Designing a minibinder against the LWR-salt protein from Haloferacales

Target sequence, possibly one domain of the protein: MDSGYIFRVEFRLSPAIGSVEPHRFKTVYRHPLVAPPKDGWLFFRDWLWHGELTDRAQFRPIVSDALGVTVTNVQFSEVVISQPELECLDVAIENNLNKFGPDTSTAVRHAHLGSSIRVVDKA

Starting binder sequence: SEEEELEEEEENIREIIKAGKKYKFSKSEIRVLKPTIIYYLDKNYPKGDKELIEEAIEFLEENYPDYLDEKDKKILKRVKKYLKKAQ

Computed backbone of the complex, before any changes:
């Protein structure tokens, strides 16, 4: 399983012709887990609080553009991360605590991600 | 619960396959739906509904083989191998 921020997404297919049928489906959108200090590594700080999107309305069109379909709903599910990636993230948070409120890397992760972290084996 | 999440995920997969039997998905639609099905298979093949898993594999291979990359094919091969041993 590839690492990343996993979102549950609802989207529409093409409109039904000649009938009214619900053509709403669910999928998973994986947003990249960017290794610190590359641009985008602070995604969790900027978009998530207590394991939820801080601004679904702003994020929804981003997902819609990435997937190429009309997204109607988006919810954060979990971050999938390998143990080495998590260790790298913790070191980066610890070295940049002034960019966060809490005073430890564990507290920072909990503030933004809650308990929504799934550690997986690397490939 | 894990059982409730699996049931919801399987119902979504059943609805995708049902829709796919009624009309042909566009290129953009299958690019979203193929990873959805592959994710389900990779995650759930030991615990999930065996008949649904077999149907999902058949659906992808018969209708959208050109959208299966090398990673997808490895997953499908692994799942098929598991299903044969579980007979």
């Amino acid at each position: 399983m590839d690492s990343g921020y996993i979102f549950r997404v609802e989207f529409r297919l093409s409109p039904a012709i000649g009938s009214v049928e619900p053509h709403r489906f669910k999928t998973v959108y994986r947003h990249p887990l960017v290794a610190p200090p590359k641009d985008g590594w602070l995604f969790f700080r900027d978009w998530l609080w207590h394991g939820e999107l801080t601004d679904r309305a702003q994020f929804r069109p981003i997902v819609s553009d990435a997937l190429g379909v009309t997204v109607t709903n988006v919810q954060f599910s979990e971050v999938v991360i390998s143990q080495p990636e998590l260790e790298c993230l913790d070191v980066a948070i610890e070295n940049n605590l002034n960019k966060f409120g809490p005073d430890t890397s564990t507290a920072v992760r909990h503030a933004h991600l809650g308990s929504s972290i799934r550690v997986v084996d690397k490939a | 619960s894990e059982e409730e999440e699996l049931e919801e995920e399987e119902e979504n997969i059943r609805e995708i396959i049902k829709a796919g039997k009624k009309y042909k998905f566009s290129k953009s639609e299958i690019r979203v739906l193929k990873p959805t099905i592959i994710y389900y298979l990779d995650k759930n093949y030991p615990k999930g509904d065996k008949e649904l898993i077999e149907e999902a594999i058949e659906f992808l291979e018969e209708n959208y083989p050109d959208y299966l990359d090398e990673k997808d094919k490895k997953i499908l091969k692994r799942v098929k191998k598991y299903l044969k041993k579980a007979q």

All structures and binding effects here are computed predictions, not measurements.

1. What happens when binder lysine 24 goes to proline and lysine 43 to glutamate, in a starting model too uncertain to show their contacts? The pair is expected to help and becomes the parent sequence. The binder now adopts a defined pose, though neither new residue steadily touches the target. Proline may stiffen its loop, but contacts do not explain the gain.

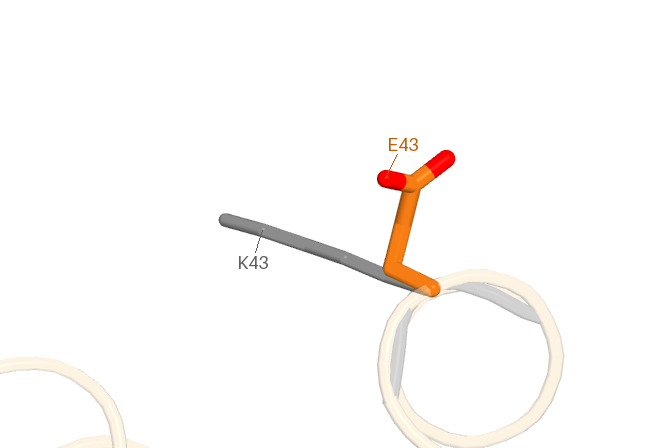
Lysine 43 to glutamate, with the old binder overlaid on the new pose and no target residue near enough to draw; close-ups show old side chains gray, new ones orange and target residues blue. Only one of the repeated predictions is pictured each time, with dashes for its possible hydrogen bonds; the text follows the consensus of the predictions, so the two can differ.

2. Binder Asn12 packs against target Lys26 and hydrogen-bonds to its backbone, while Val32 nestles among target Phe11, Thr27, Leu67 and Val69. What about asparagine 12 to methionine with valine 32 to phenylalanine? This is expected to hurt, and the pose becomes uncertain. Methionine may forfeit the hydrogen bond, or the ring may crowd valine's niche.

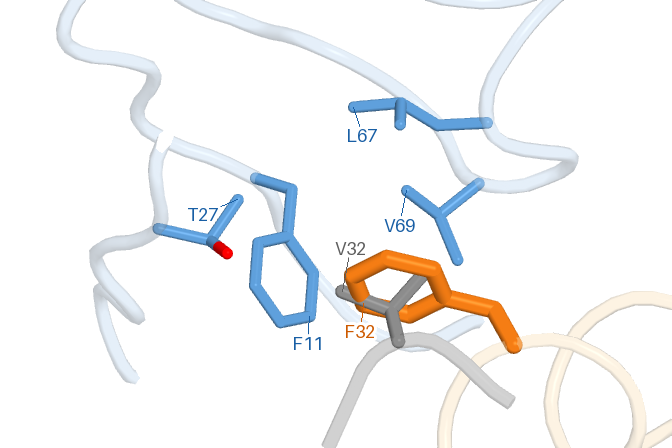
Valine 32 to phenylalanine, among target Phe11, Thr27, Leu67 and Val69.

3. How does asparagine 12 to tryptophan, at the Lys26 contact, fare with tyrosine 23 to aspartate, where the binder's ring lies against target Leu13, Pro15 and Val20? The combination is expected to hurt. No reliable placement emerges, perhaps because tryptophan is too bulky or aspartate too small and charged for that nonpolar patch.

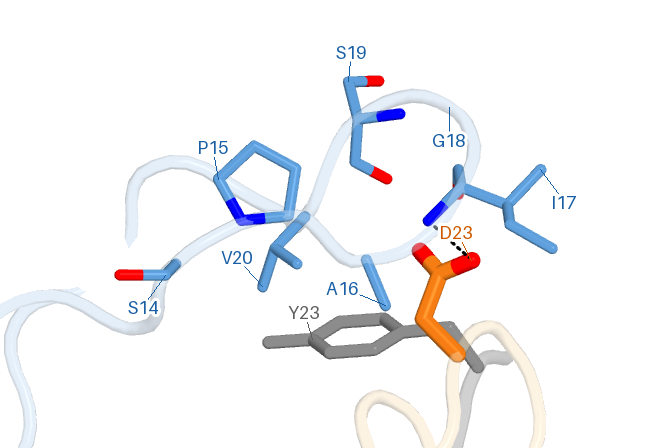
Tyrosine 23 to aspartate, beside target residues Ser14 through Val20.

4. What if asparagine 12 to aspartate and tyrosine 23 to histidine, at those same contacts, join leucine 33 to phenylalanine, where the binder touches target Phe11? Together they are expected to hurt, leaving the docking unsettled. Aspartate lacks asparagine's hydrogen-bond donor, one possible cause among the three mutations.

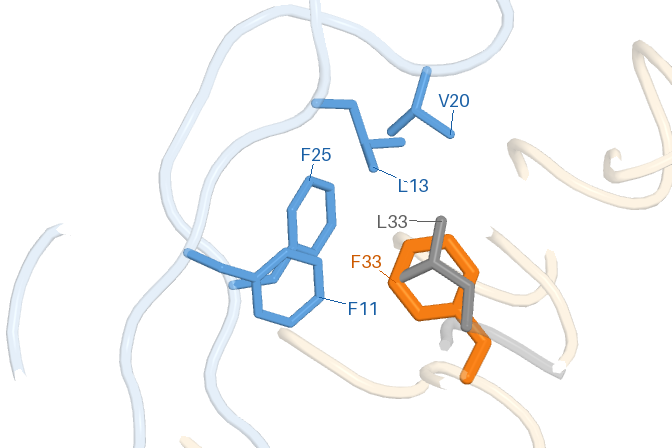
Leucine 33 to phenylalanine, near target Phe11, Leu13, Val20 and Phe25.

5. Binder Phe25 rests on target Leu13, Val32 fills its niche, and Leu33 meets target Phe11. What follows from phenylalanine 25 to leucine, valine 32 to leucine and leucine 33 to lysine? The set is expected to hurt badly, and the model loses its defined pose. Lysine's charge may suit this greasy surface poorly, though the reshaped neighbors could also be responsible.

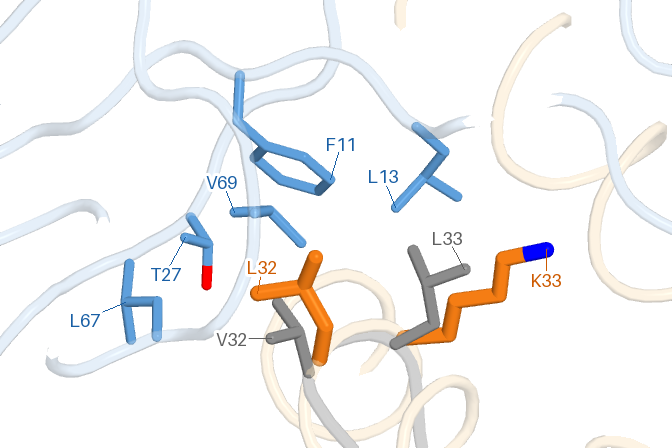
Valine 32 to leucine and leucine 33 to lysine, with target Phe11, Leu13, Thr27, Leu67 and Val69.

6. Binder Ser28 sits against target Gly68, while Glu29 touches target Leu13 and hydrogen-bonds to the Ser14 backbone. Where do serine 28 to asparagine and glutamate 29 to phenylalanine lead? They are expected to hurt, with no dependable pose. Phenylalanine cannot supply glutamate's hydrogen bond, and asparagine may need more room than serine.

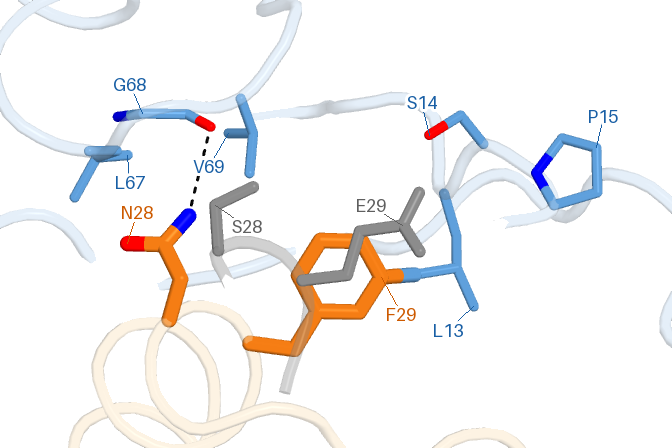
Serine 28 to asparagine and glutamate 29 to phenylalanine, near target Leu13, Ser14, Pro15 and Gly68.

7. Binder Ala19 grazes target Leu13 and Phe25, and binder Phe25 and Glu29 both lean on that leucine. What about alanine 19 to serine, phenylalanine 25 to methionine and glutamate 29 to glutamine? These are expected to hurt greatly. The placement is again uncertain; losing the ring or weakening the bond to target Ser14 could contribute.

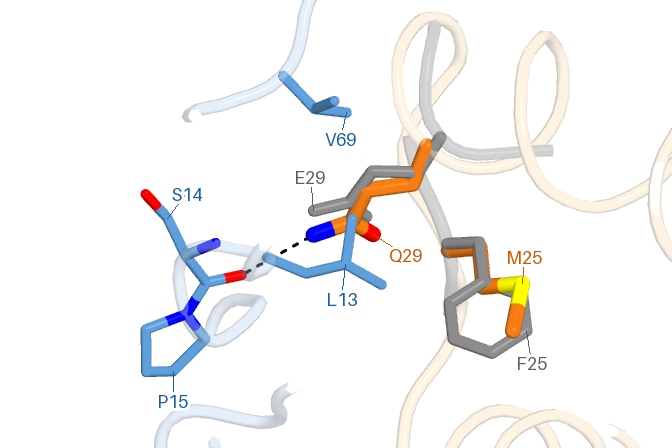
Phenylalanine 25 to methionine and glutamate 29 to glutamine, with target Leu13, Ser14, Pro15 and Val69.

8. What comes of leucine 33 to isoleucine, at the contact with target Phe11, plus aspartate 69 to threonine, in a binder loop with no lasting target contact? The pair is expected to help greatly and becomes the parent sequence. Ile33 still meets Phe11, and Thr69 makes no stable contact. Isoleucine's branching may fit better, but the two effects cannot be separated.

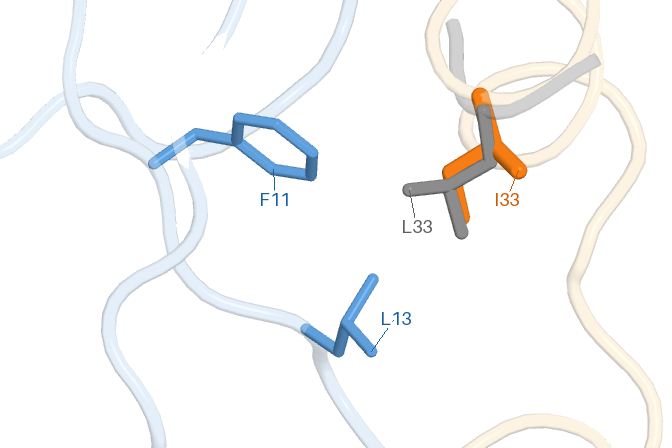
Leucine 33 to isoleucine, beside target Phe11 and Leu13.

9. What does asparagine 12 to alanine do alone, at the hydrogen bond to target Lys26? It is expected to hurt severely. Ala12 has no steady hold on the target, and binder Ile33 also loses target Phe11. The asparagine probably anchors the binder, consistent with the setbacks in steps 2 to 4.

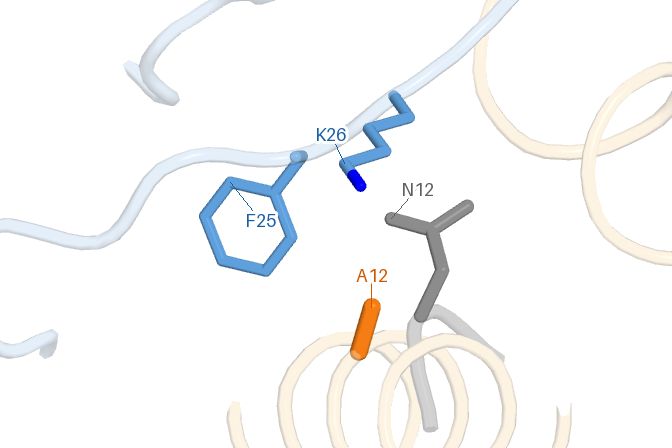
Asparagine 12 to alanine, next to target Phe25 and Lys26.

10. Binder Ile16 packs against target Phe25, so what does isoleucine 16 to leucine change? This mutation is expected to help, and it joins the parent sequence. Leu16 keeps the same partner. Its shape may suit the ring better, and leucine generally sits more comfortably in a helix.

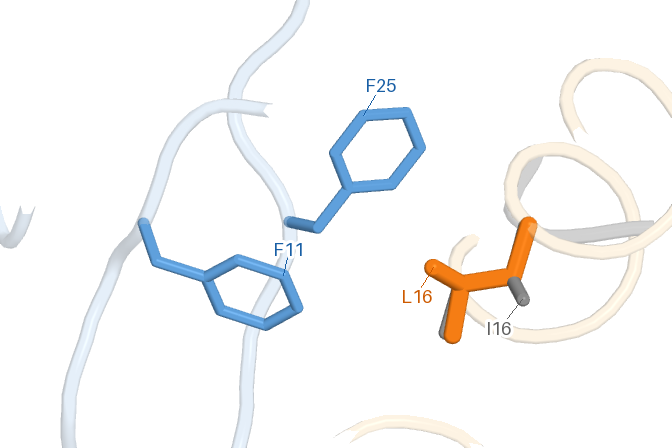
Isoleucine 16 to leucine, with target Phe11 and Phe25.

11. Binder Glu15 and Leu16 both touch target Phe25. How do glutamate 15 to alanine and leucine 16 to histidine fare? They are expected to hurt considerably. Both retain that contact, Ala15 adds target Pro22, and binder Ala19 settles against target Phe25, but binder Ser28 loses a backbone hydrogen bond to target Gly68. Polar histidine may be a poor substitute for leucine here.

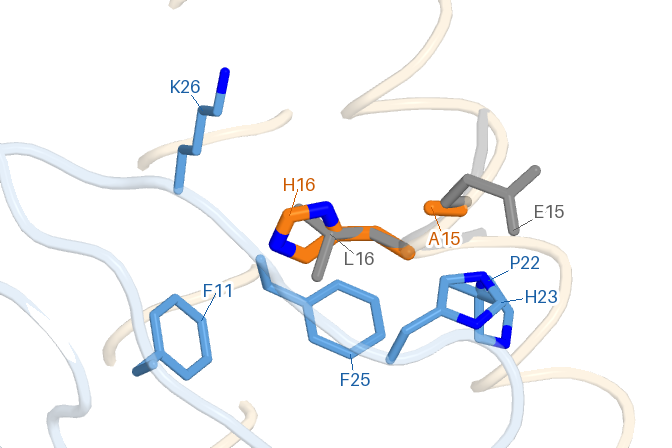
Glutamate 15 to alanine and leucine 16 to histidine, near target Pro22, His23 and Phe25.

12. What about alanine 19 to methionine, where the binder only brushes target Leu13 and Phe25? The mutation is expected to hurt badly. Met19 packs against both and target His23, while binder Ile33, Thr36 and Tyr39 gain contacts. However, binder Glu15 leaves target Phe25, and Tyr23 leaves target Leu13 and Pro15. The longer side chain seems to push the binder out of a better fit.

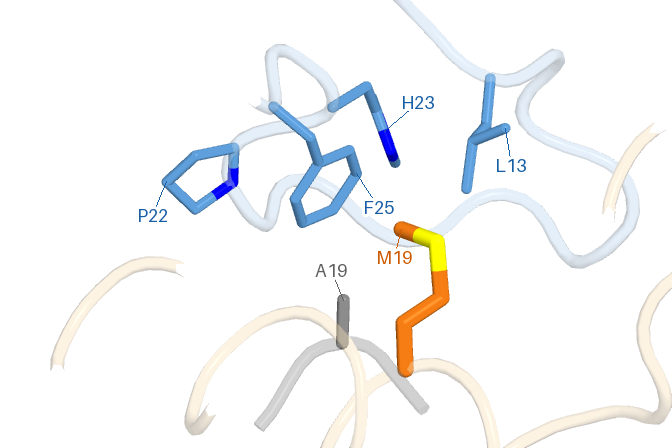
Alanine 19 to methionine, among target Leu13, Pro22, His23 and Phe25.

13. Binder Lys22 has no regular partner, Tyr23 covers target Leu13, Pro15 and Val20, and Glu29 bonds to target Ser14. What follows from lysine 22 to tryptophan, tyrosine 23 to phenylalanine and glutamate 29 to arginine? The trio is expected to hurt greatly. Neither new ring holds a contact, Arg29 keeps Leu13 but loses Ser14, and binder Ser28 leaves target Gly68, although Thr36 gains packing on target Thr27. Arginine's inability to accept a backbone hydrogen bond may contribute.

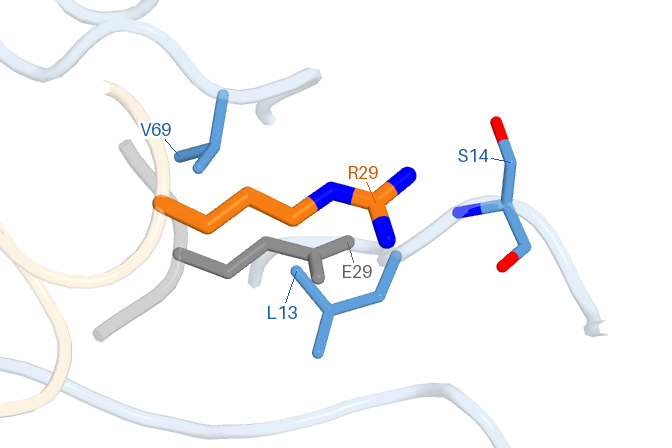
Glutamate 29 to arginine, with target Leu13, Ser14 and Val69.

14. What if tyrosine 23 goes to glutamate on the target's Pro15 patch, valine 32 to isoleucine in its niche, and isoleucine 33 to leucine against target Phe11? This is expected to hurt severely, and no trustworthy pose remains. Charge on the nonpolar patch, crowding in the niche or partly undoing step 8 could each matter.

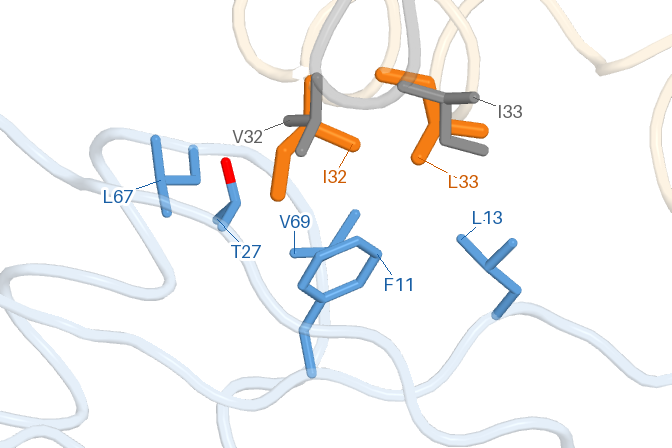
Valine 32 to isoleucine and isoleucine 33 to leucine, near target Phe11, Leu13, Thr27, Leu67 and Val69.

15. Binder Ile33 meets target Phe11, and Thr36 hydrogen-bonds to target Thr27. What about isoleucine 33 to valine with threonine 36 to glutamine? They are expected to hurt a great deal. Gln36 keeps the bond and adds packing, but Val33 only skims target Phe11 and Leu13, and binder Ser28 loses its bond to target Gly68. Valine may be too short.

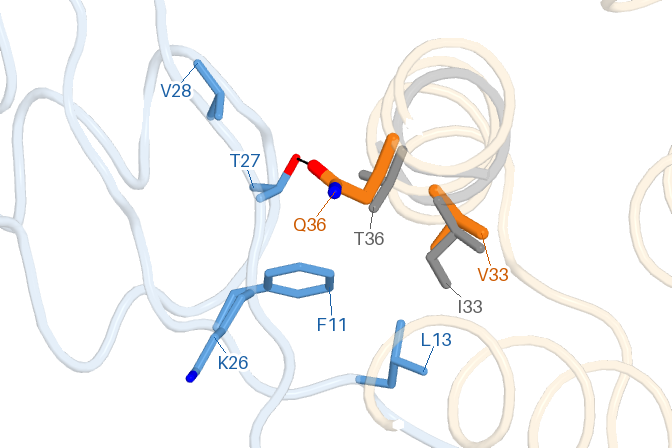
Isoleucine 33 to valine and threonine 36 to glutamine, near target Phe11, Leu13 and Thr27.

16. Binder Glu15 touches target Phe25, while Glu9 and Glu58 lack steady contacts. How do glutamate 9 to alanine, glutamate 15 to asparagine and glutamate 58 to lysine fare? They are expected to help and are kept. Asn15 touches target Pro22 and Phe25, binder Ala19 gains target Val20, and Ala9 and Lys58 remain unengaged. Ala15 also reached Pro22 in step 11, so that contact is no guarantee; reduced negative charge may matter against this acidic target.

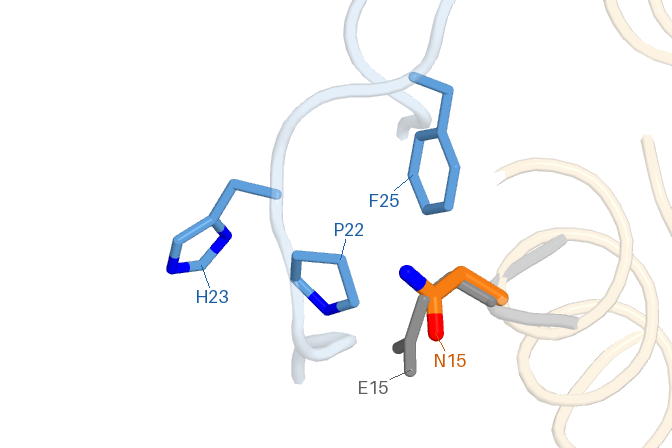
Glutamate 15 to asparagine, beside target Pro22, His23 and Phe25.

The best design combines steps 1, 8, 10 and 16, and is predicted to bind far better than the start, with a confidently modelled interface.

Final binder sequence: SEEEELEEAEENIRNLIKAGKKYPFSKSEIRVIKPTIIYYLDENYPKGDKELIEEAIKFLEENYPDYLTEKDKKILKRVKKYLKKAQ

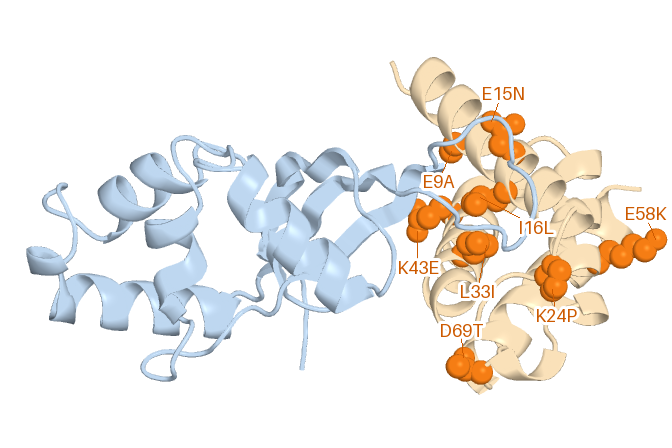
The final complex, with the target pale blue, the binder pale orange and side chains that differ from the start as orange spheres.

The predictions favor closely fitted nonpolar side chains on the binder: Leu16 against target Phe25, Tyr23 and Phe25 around target Leu13, Val32 among target Phe11, Thr27, Leu67 and Val69, and Ile33 against Phe11. Small Ala19 and neutral Asn15 line the target's Val20 to Phe25 stretch. Around these, the models favor hydrogen bonds from binder Asn12, Ser28 and Glu29 to the target backbone at Lys26, Gly68 and Ser14, and from Thr36 to target Thr27.

Single mutations support keeping Asn12, choosing Leu16 and avoiding bulk at position 19. Combined mutations suggest, less firmly, avoiding charge at binder positions 23 and 33, larger residues at 32, and replacement of Phe25 or Glu29. Extra contacts that displace established ones are not predicted to pay.